The target is a response regulatory domain-containing protein from Planctomycetota.

Target sequence: MNRQDIQVLLVTEDADLVVTLGHALMTGLSANLTVSDRVEQAGVLAESNAFDVIVASQHVSDGTGLSMLADQSGDAATPVILLDDEMDAQRILTALRLGAADVFVKPFDLPRLINAIRRAADRRRKHRQDTSRANRLRKVSSRLVKDRKELRDRVDLICRDLVQAYRRLAEKVVGSGPGSSEPEKTGELV

Starting binder sequence: SKDIVEKVIEKFKSARIYYSGVSEKLLEKVAEAIVRIIAESSGLSEEEQEEIYEAMLEYFREQQQ

This is the structural model for those sequences.
């Protein structure tokens, strides 16, 4: 499987769209198109596969494209492009407020839909790449912090040994110096 | 011709379209759409159209296994 291919999940009951979009993606983008006609199945596919973009019709037999959009949340959310049969300002505004990548109303401008798919996929891939880089940087930073702590602990032990050595030297000087009231007192050995 | 039908099916298989858990209703509609598009451009006999339709349905059903 070519990792450069854009992975598109299409959720629709519109057979003409499947054929026409499938052909256009093959000629216009390096893309793989996975088709589902049910929101429940599409949700399972999206959870078990790494899609770059979801293109969902608003109306299918078991649900809505808007419900798919609502299910996509958080850092791992797959961008959703909604396809609607009607110009409905409230539904479009709701989709955009939920973070839809784009919304199209029939008749679809196929070149504009292809460009929206490309843009959404590029942003998704860049986000994954940035997250992976950030995770690598966190691992490196965490290792550096641990290394600094280990070095600091080693320096502290050396400093403690030096302090003890100075104390032993100071005790010998005071104990052998004139007028010392605390001569070398212990024969503690071994 | 059997050669024409086989060429059409191979071309469509290269389209990188995957069907997973798709209803029989949608598969039938997609096969009908494919046949209609090809017939408009290629002048297929009714027998050839039926052969393409059945072959595409079989291909789609195999993908879902």

Every structure here was generated by a model, and every effect on binding was predicted from those structures rather than measured.

## Round 1: Y19→I

We began on the binder's strand, where Y19 rested against V18 and V35 of the target. Modelled in complex with the target, the Y19→I variant seemed a far weaker binder than the starting design, which remained the current lead.

Isoleucine reached V35 but not V18, and the binder's S20 lost touch with target L45. Elsewhere, binder V22 and A33 picked up target S36 and D16, respectively. These modest shifts did not explain so large a drop.

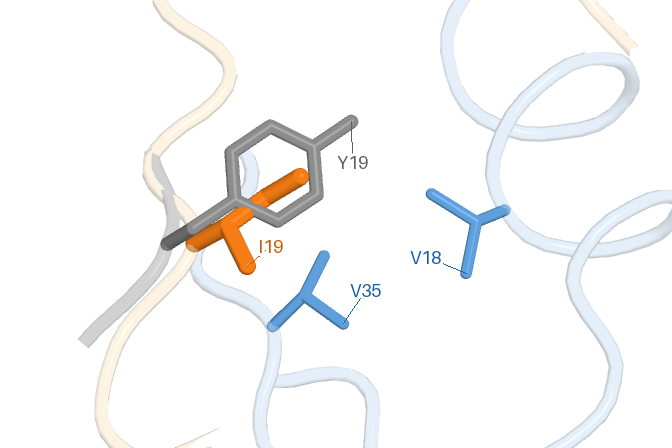
Y19→I beside target V18 and V35, with the old side chain in gray, the new one in orange and target residues in blue. Each close-up shows one of several predicted models, with close polar atoms joined by dashes; the text counts only contacts that most of the models share.

## Round 2: L26→G/A33→P/I34→H/R36→L

Four edits fell in the binder's second helix. L26 had leaned on target E13, A15 and D37, A33 had grazed D16 and V19, I34 had covered V19, and R36 had formed a salt bridge with D16. The prediction was for much looser binding, so the current lead stood.

The model found no placement it could trust. Glycine and proline both tend to destabilize helices, and a nonpolar contact and a charge pair were also at stake, but the blame could not be divided.

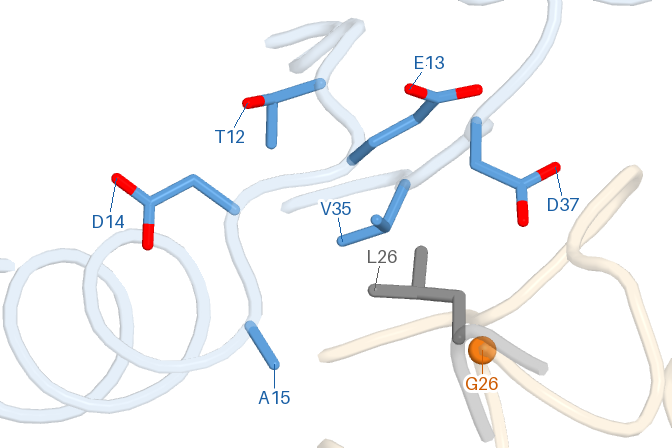
L26→G with target T12, E13, D14, A15, V35 and D37.

## Round 3: R16→V

The binder's R16, in the loop before the strand, made a salt bridge with target D5, touched N32 and shared a backbone hydrogen bond with L33. When we examined R16→V, the result was a predicted loss in binding, and the edit was dropped.

Valine preserved the N32 contact and the backbone bond, and binder A33 gained target V19. The salt bridge was gone, however, which suggested that a long, positive side chain reaching D5 mattered.

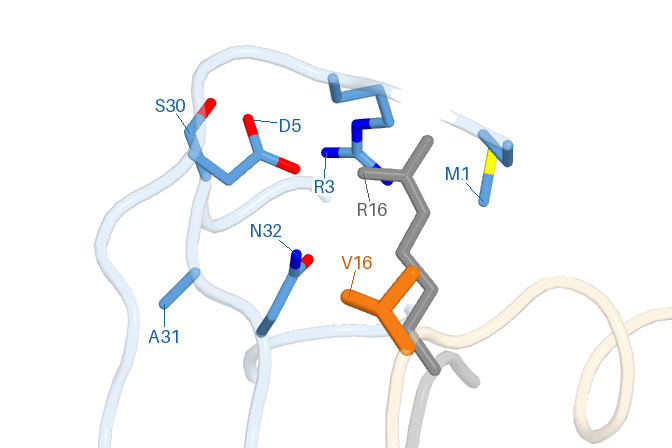
R16→V with target M1, R3, D5, S30, A31 and N32.

## Round 4: V22→L

In the loop after the strand, the binder's V22 sat against target V35. All told, the V22→L variant was expected to bind more weakly than the current lead and was set aside.

Leucine still met V35, but two neighbors let go: binder S20 lost target L45, and binder G21 lost its backbone hydrogen bond to target R38. The longer side chain may have nudged the loop out of position.

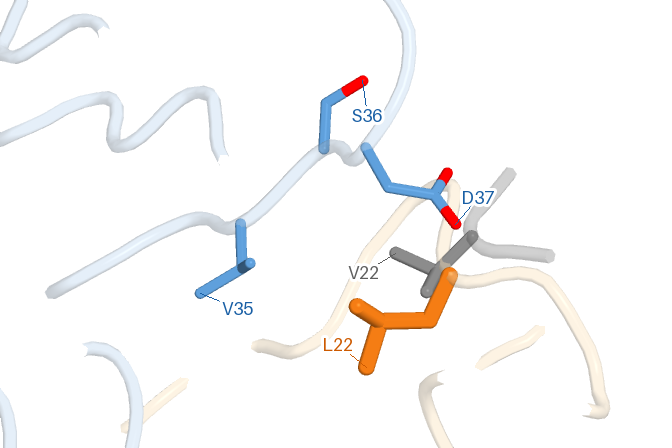
V22→L with target V35, S36 and D37.

## Round 5: S20→G

The binder's S20, in the same loop, touched target L45 and made a backbone hydrogen bond with V35. The modelled complex suggested that S20→G left binding about the same, and we kept serine.

Glycine only brushed target V35 and Q41. Apparently serine's contacts contributed little, or the added flexibility made up for them.

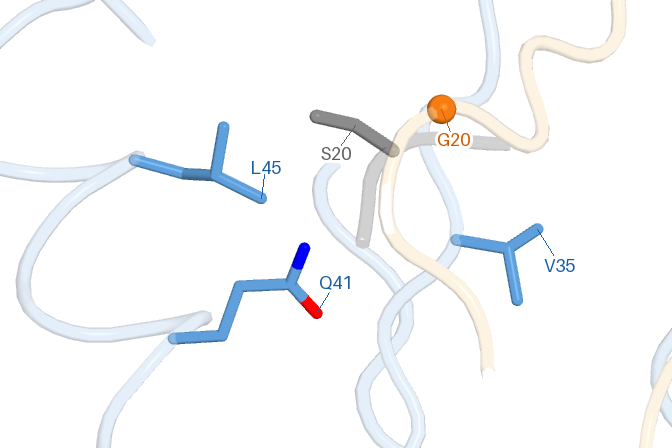
S20→G with target V35, Q41 and L45.

## Round 6: E6→R

E6, in the binder's first helix, had no lasting contact with the target. In the model, the E6→R variant seemed no different as a binder, so the current lead was unchanged.

Arginine found no regular partner either. The position was probably too far from the interface for a charge reversal to register.

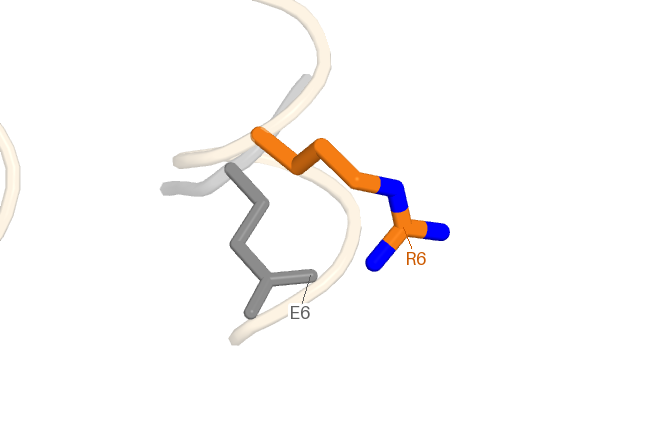
E6→R, with no target residue near enough to be drawn.

## Round 7: I17→K

On the binder's strand, I17 lay against target G22 and L33. Binding by I17→K was predicted to be looser than for the current lead, and isoleucine stayed.

Lysine held G22 but lost L33, while binder S20 slipped off target L45. This patch of the target was largely nonpolar, so the likely cost was bringing in a charge with nothing to pair with.

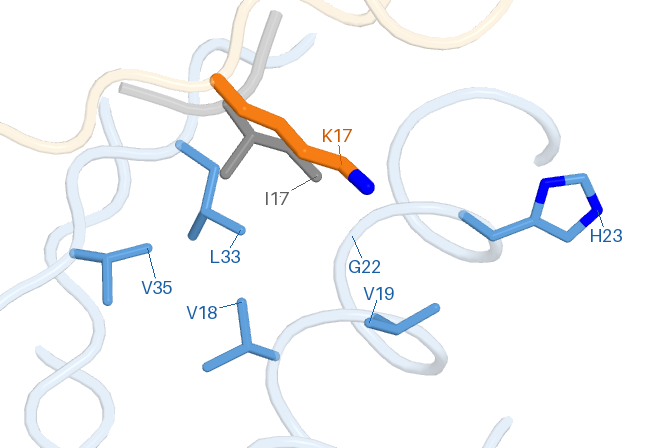
I17→K with target V18, V19, G22, H23, L33 and V35.

## Round 8: Y19→W/S20→L/L26→Y/V30→L

Here four binder residues grew at once. Y19 had touched target V18 and V35, S20 had engaged V35 and L45, L26 had met E13, A15 and D37, and V30 had rested on A15 and V18. The computed result was a large loss in binding, and none of the edits was retained.

No reliable arrangement of the complex emerged. The combined bulk may have overcrowded the interface, though no single edit could be singled out.

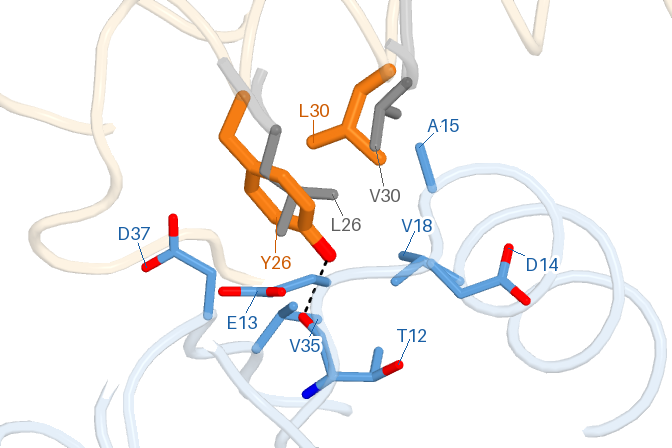
L26→Y/V30→L with target T12, E13, D14, A15, V18, V35 and D37.

## Round 9: G21→R

The binder's G21, in the loop after the strand, hydrogen-bonded through its backbone to target R38. On balance, G21→R was predicted to bind more weakly, and the current lead held.

Arginine lay against target Q41, and the bond to R38 disappeared, as it had with V22→L. Glycine may have permitted a backbone shape that arginine could not, and a positive charge near R38 may also have been unwelcome.

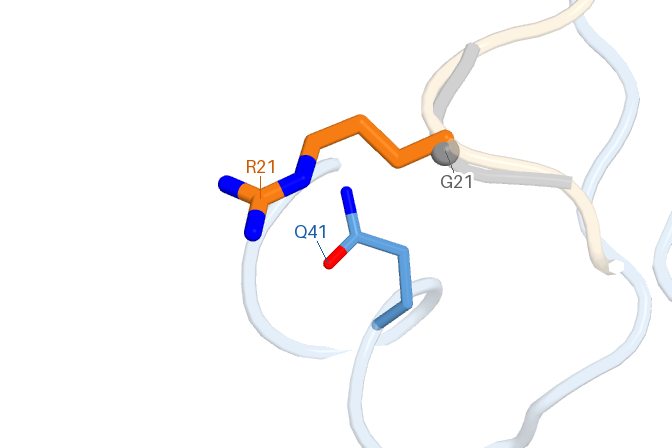
G21→R near target Q41, with the old binder laid onto the new pose.

## Round 10: A15→M

At the end of the binder's first helix, A15 touched only target M26. The modelled complex suggested that A15→M tightened binding, and this variant became the current lead.

Methionine kept M26 and extended to target G22 and H23. Its long, flexible, nonpolar side chain plausibly covered a stretch of target helix that alanine was too short to reach.

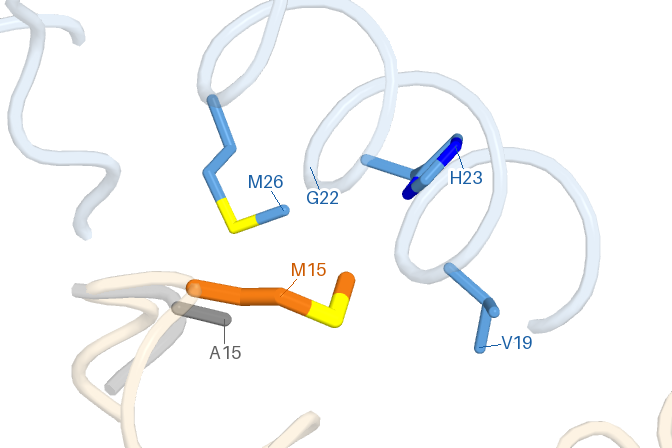
A15→M with target V19, G22, H23 and M26.

## Round 11: Y18→F/Y19→P/L26→M/K29→R

On the binder's strand, Y18 touched target N32 and made backbone hydrogen bonds with L33 and V35, while Y19 met V18 and V35. In the second helix, L26 contacted target E13, A15 and D37, and K29 just reached A15. Modelled with the target, the variant appeared to be a stronger binder, and all four edits entered the current lead.

F18 and M26 of the binder reproduced their predecessors' contacts, P19 only skimmed target V35, and R29 skimmed E13 and A15. Binder R16 gained a hydrogen bond to target S30, binder V22 gained S36, and binder I17 traded L33 for V18.

The interface may have settled more snugly, but no edit could take individual credit. Since P19 also lacked the V18 contact, losing it was unlikely to be the whole story in round 1.

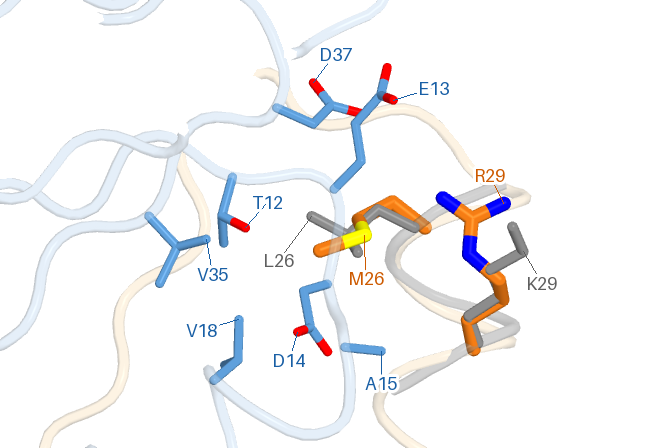
L26→M/K29→R with target T12, E13, D14, A15, V18, V35 and D37.

## Round 12: V30→I

The binder's V30 pointed from the second helix toward target A15 and V18. Predicted binding for V30→I was on par with the current lead, so valine remained.

Isoleucine touched the same two residues, while binder F12 lost target V19. There seemed to be room for one more carbon, but no reward for it.

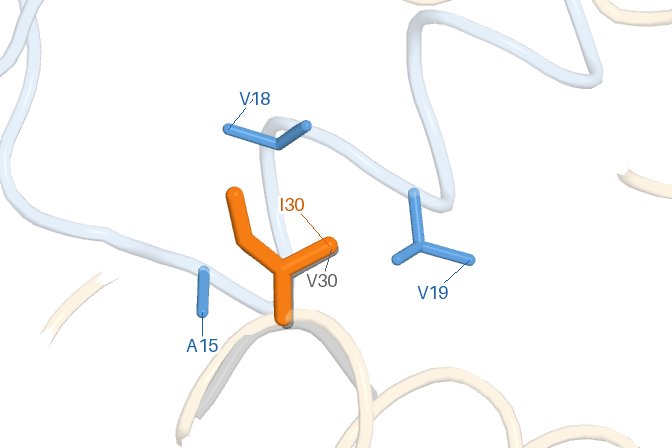
V30→I with target A15, V18 and V19.

## Round 13: F12→V/M15→L/R16→K/A33→K

In the binder's first helix, F12 touched target V19, and M15 spanned G22, H23 and M26. Binder R16 engaged target D5, S30, N32 and L33, and binder A33 sat on A15 and D16. Examined together, the edits gave a predicted loss in binding and were discarded.

V12 had no consistent partner, L15 missed target G22, and K16 kept the D5 salt bridge but lost S30. K33 formed a salt bridge with target D16, while binder R36 lost its own and binder I37 left target V19. Binder R29 gained a hydrogen bond to the backbone of target E13. Lysine may simply have displaced R36, though this round could not separate the four effects.

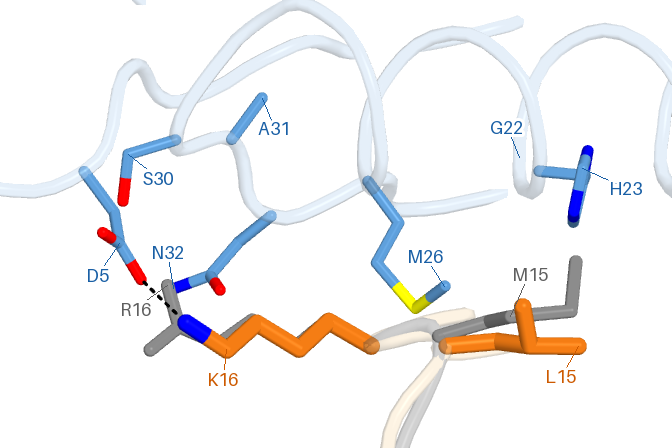
M15→L/R16→K with target D5, G22, H23, M26, S30, A31 and N32.

## Round 14: M26→W

The binder's M26, in the second helix, nestled against target E13, A15 and D37. Overall, M26→W was expected to bind more weakly than the current lead, and methionine stayed.

Tryptophan kept those contacts and added target T12, D14, V18 and V35. But binder V22 lost V35, and binder S23 lost both its hydrogen bonds to target D37. The large ring probably wedged the loop away, costing more than the extra contact was worth.

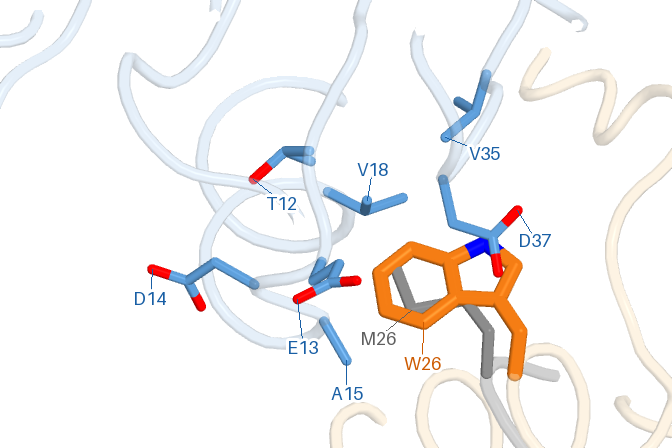
M26→W with target T12, E13, D14, A15, V18, V35 and D37.

## Round 15: F12→V

Next came F12→V alone, replacing the ring in the binder's first helix that touched target V19. The modelled complex pointed to tighter binding, and the variant became the current lead.

Valine made no persistent contact itself. Instead, binder A33 gained target V19, and binder I38 gained V19 and H23. Removing the ring likely let the second helix close onto the target. It also implied that the predicted loss in round 13 came from the other three edits or from the combination.

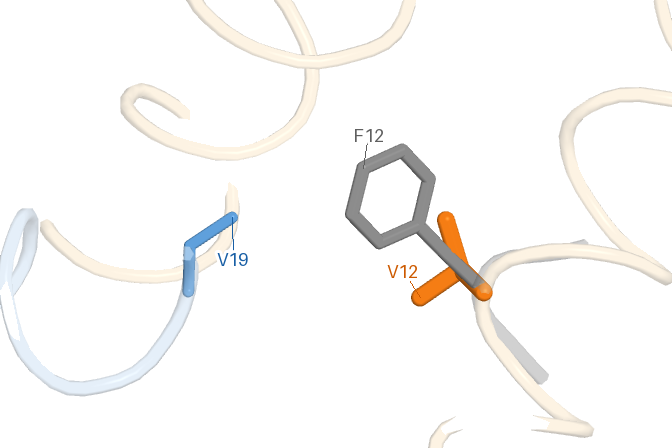
F12→V beside target V19.

## Round 16: M15→K/R16→E/V30→A/I38→L

Binder M15 covered target G22, H23 and M26, while binder R16 paired with D5 and contacted S30 through L33. In the second helix, V30 met target A15 and V18, and I38 met V19 and H23. In the model, the variant looked a far weaker binder, leaving the current lead in place.

The binder could not be positioned with confidence. Glutamate would be expected to repel target D5, lysine brought charge to a nonpolar contact, and alanine offered less surface. Any of these could have contributed.

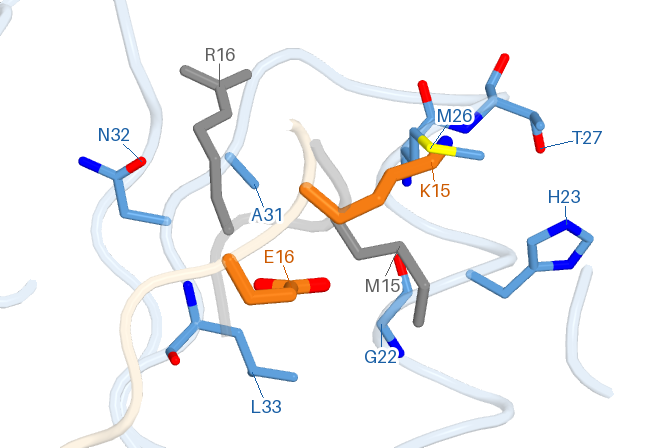
M15→K/R16→E with target G22, H23, M26, T27, A31, N32 and L33, with the variant laid onto the earlier design's pose.

## Round 17: K11→M/M15→N/R16→Y/R36→N

The binder's K11, in the first helix, lightly touched target H23 and M26, and M15 lay across G22, H23 and M26. Binder R16 and R36 made salt bridges with target D5 and D16, respectively. Binding was predicted to be much looser, and the edits were not kept.

The binder shifted on the target. M11 and N15 touched target M26, Y16 moved over to V18, V19, G22 and L33, and N36 had no stable partner. Backbone bonds to target L33 now came from binder N15 and I17, with I17 also bonding to V35. The strand had apparently slipped out of register, perhaps helped by the loss of both salt bridges.

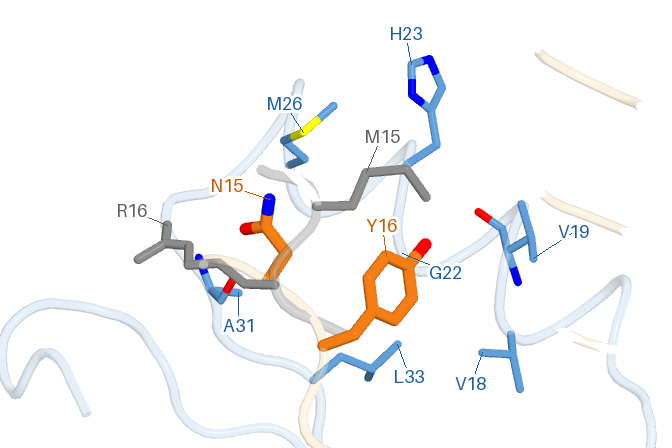
M15→N/R16→Y with target V18, V19, G22, H23, M26, A31 and L33.

## What the predictions favored

The best design was the lead from round 15, carrying F12→V/A15→M/Y18→F/Y19→P/L26→M/K29→R. Its interface was modelled with confidence, and it was predicted to bind far more strongly than the start.

Final binder sequence: SKDIVEKVIEKVKSMRIFPSGVSEKMLERVAEAIVRIIAESSGLSEEEQEEIYEAMLEYFREQQQ

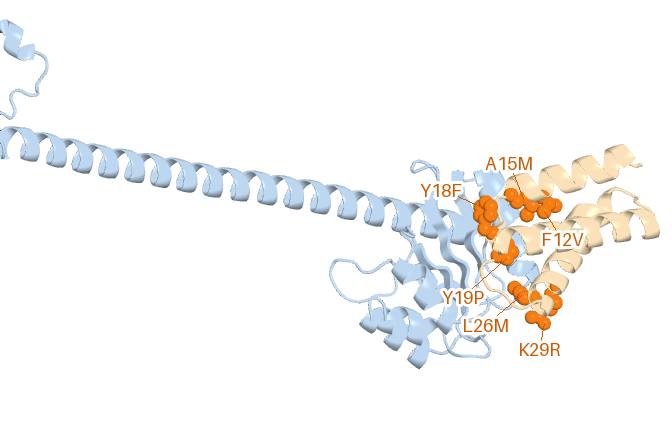
The final complex, with the target in pale blue, the binder in pale orange and side chains that differ from the start as orange spheres.

The predictions favored a binder that paired its backbone with the target's strand at L33 and V35, here through R16, F18 and S20. They favored arginine at binder position 16, within reach of target D5. In the following loop, they favored glycine at 21 and a compact valine at 22, with the hydrogen bonds from binder G21 to target R38 and from binder S23 to target D37 intact.

Along the target's helix, from A15 to M26, the preference was for well-fitted nonpolar side chains: methionine at binder position 15, isoleucine at 17, and valine or isoleucine at 30. Valine rather than phenylalanine at 12 apparently let the binder's second helix settle around target V19. That helix also supplied A33, I34, I37 and I38 as nonpolar contacts and R36 as a partner for target D16, although none of these was edited alone.

The predictions argued against a positive charge at binder position 17 or 21, isoleucine at 19, valine at 16, and extra bulk at 22 or 26. Touching more of the target appeared to help only when the existing hydrogen bonds stayed in place.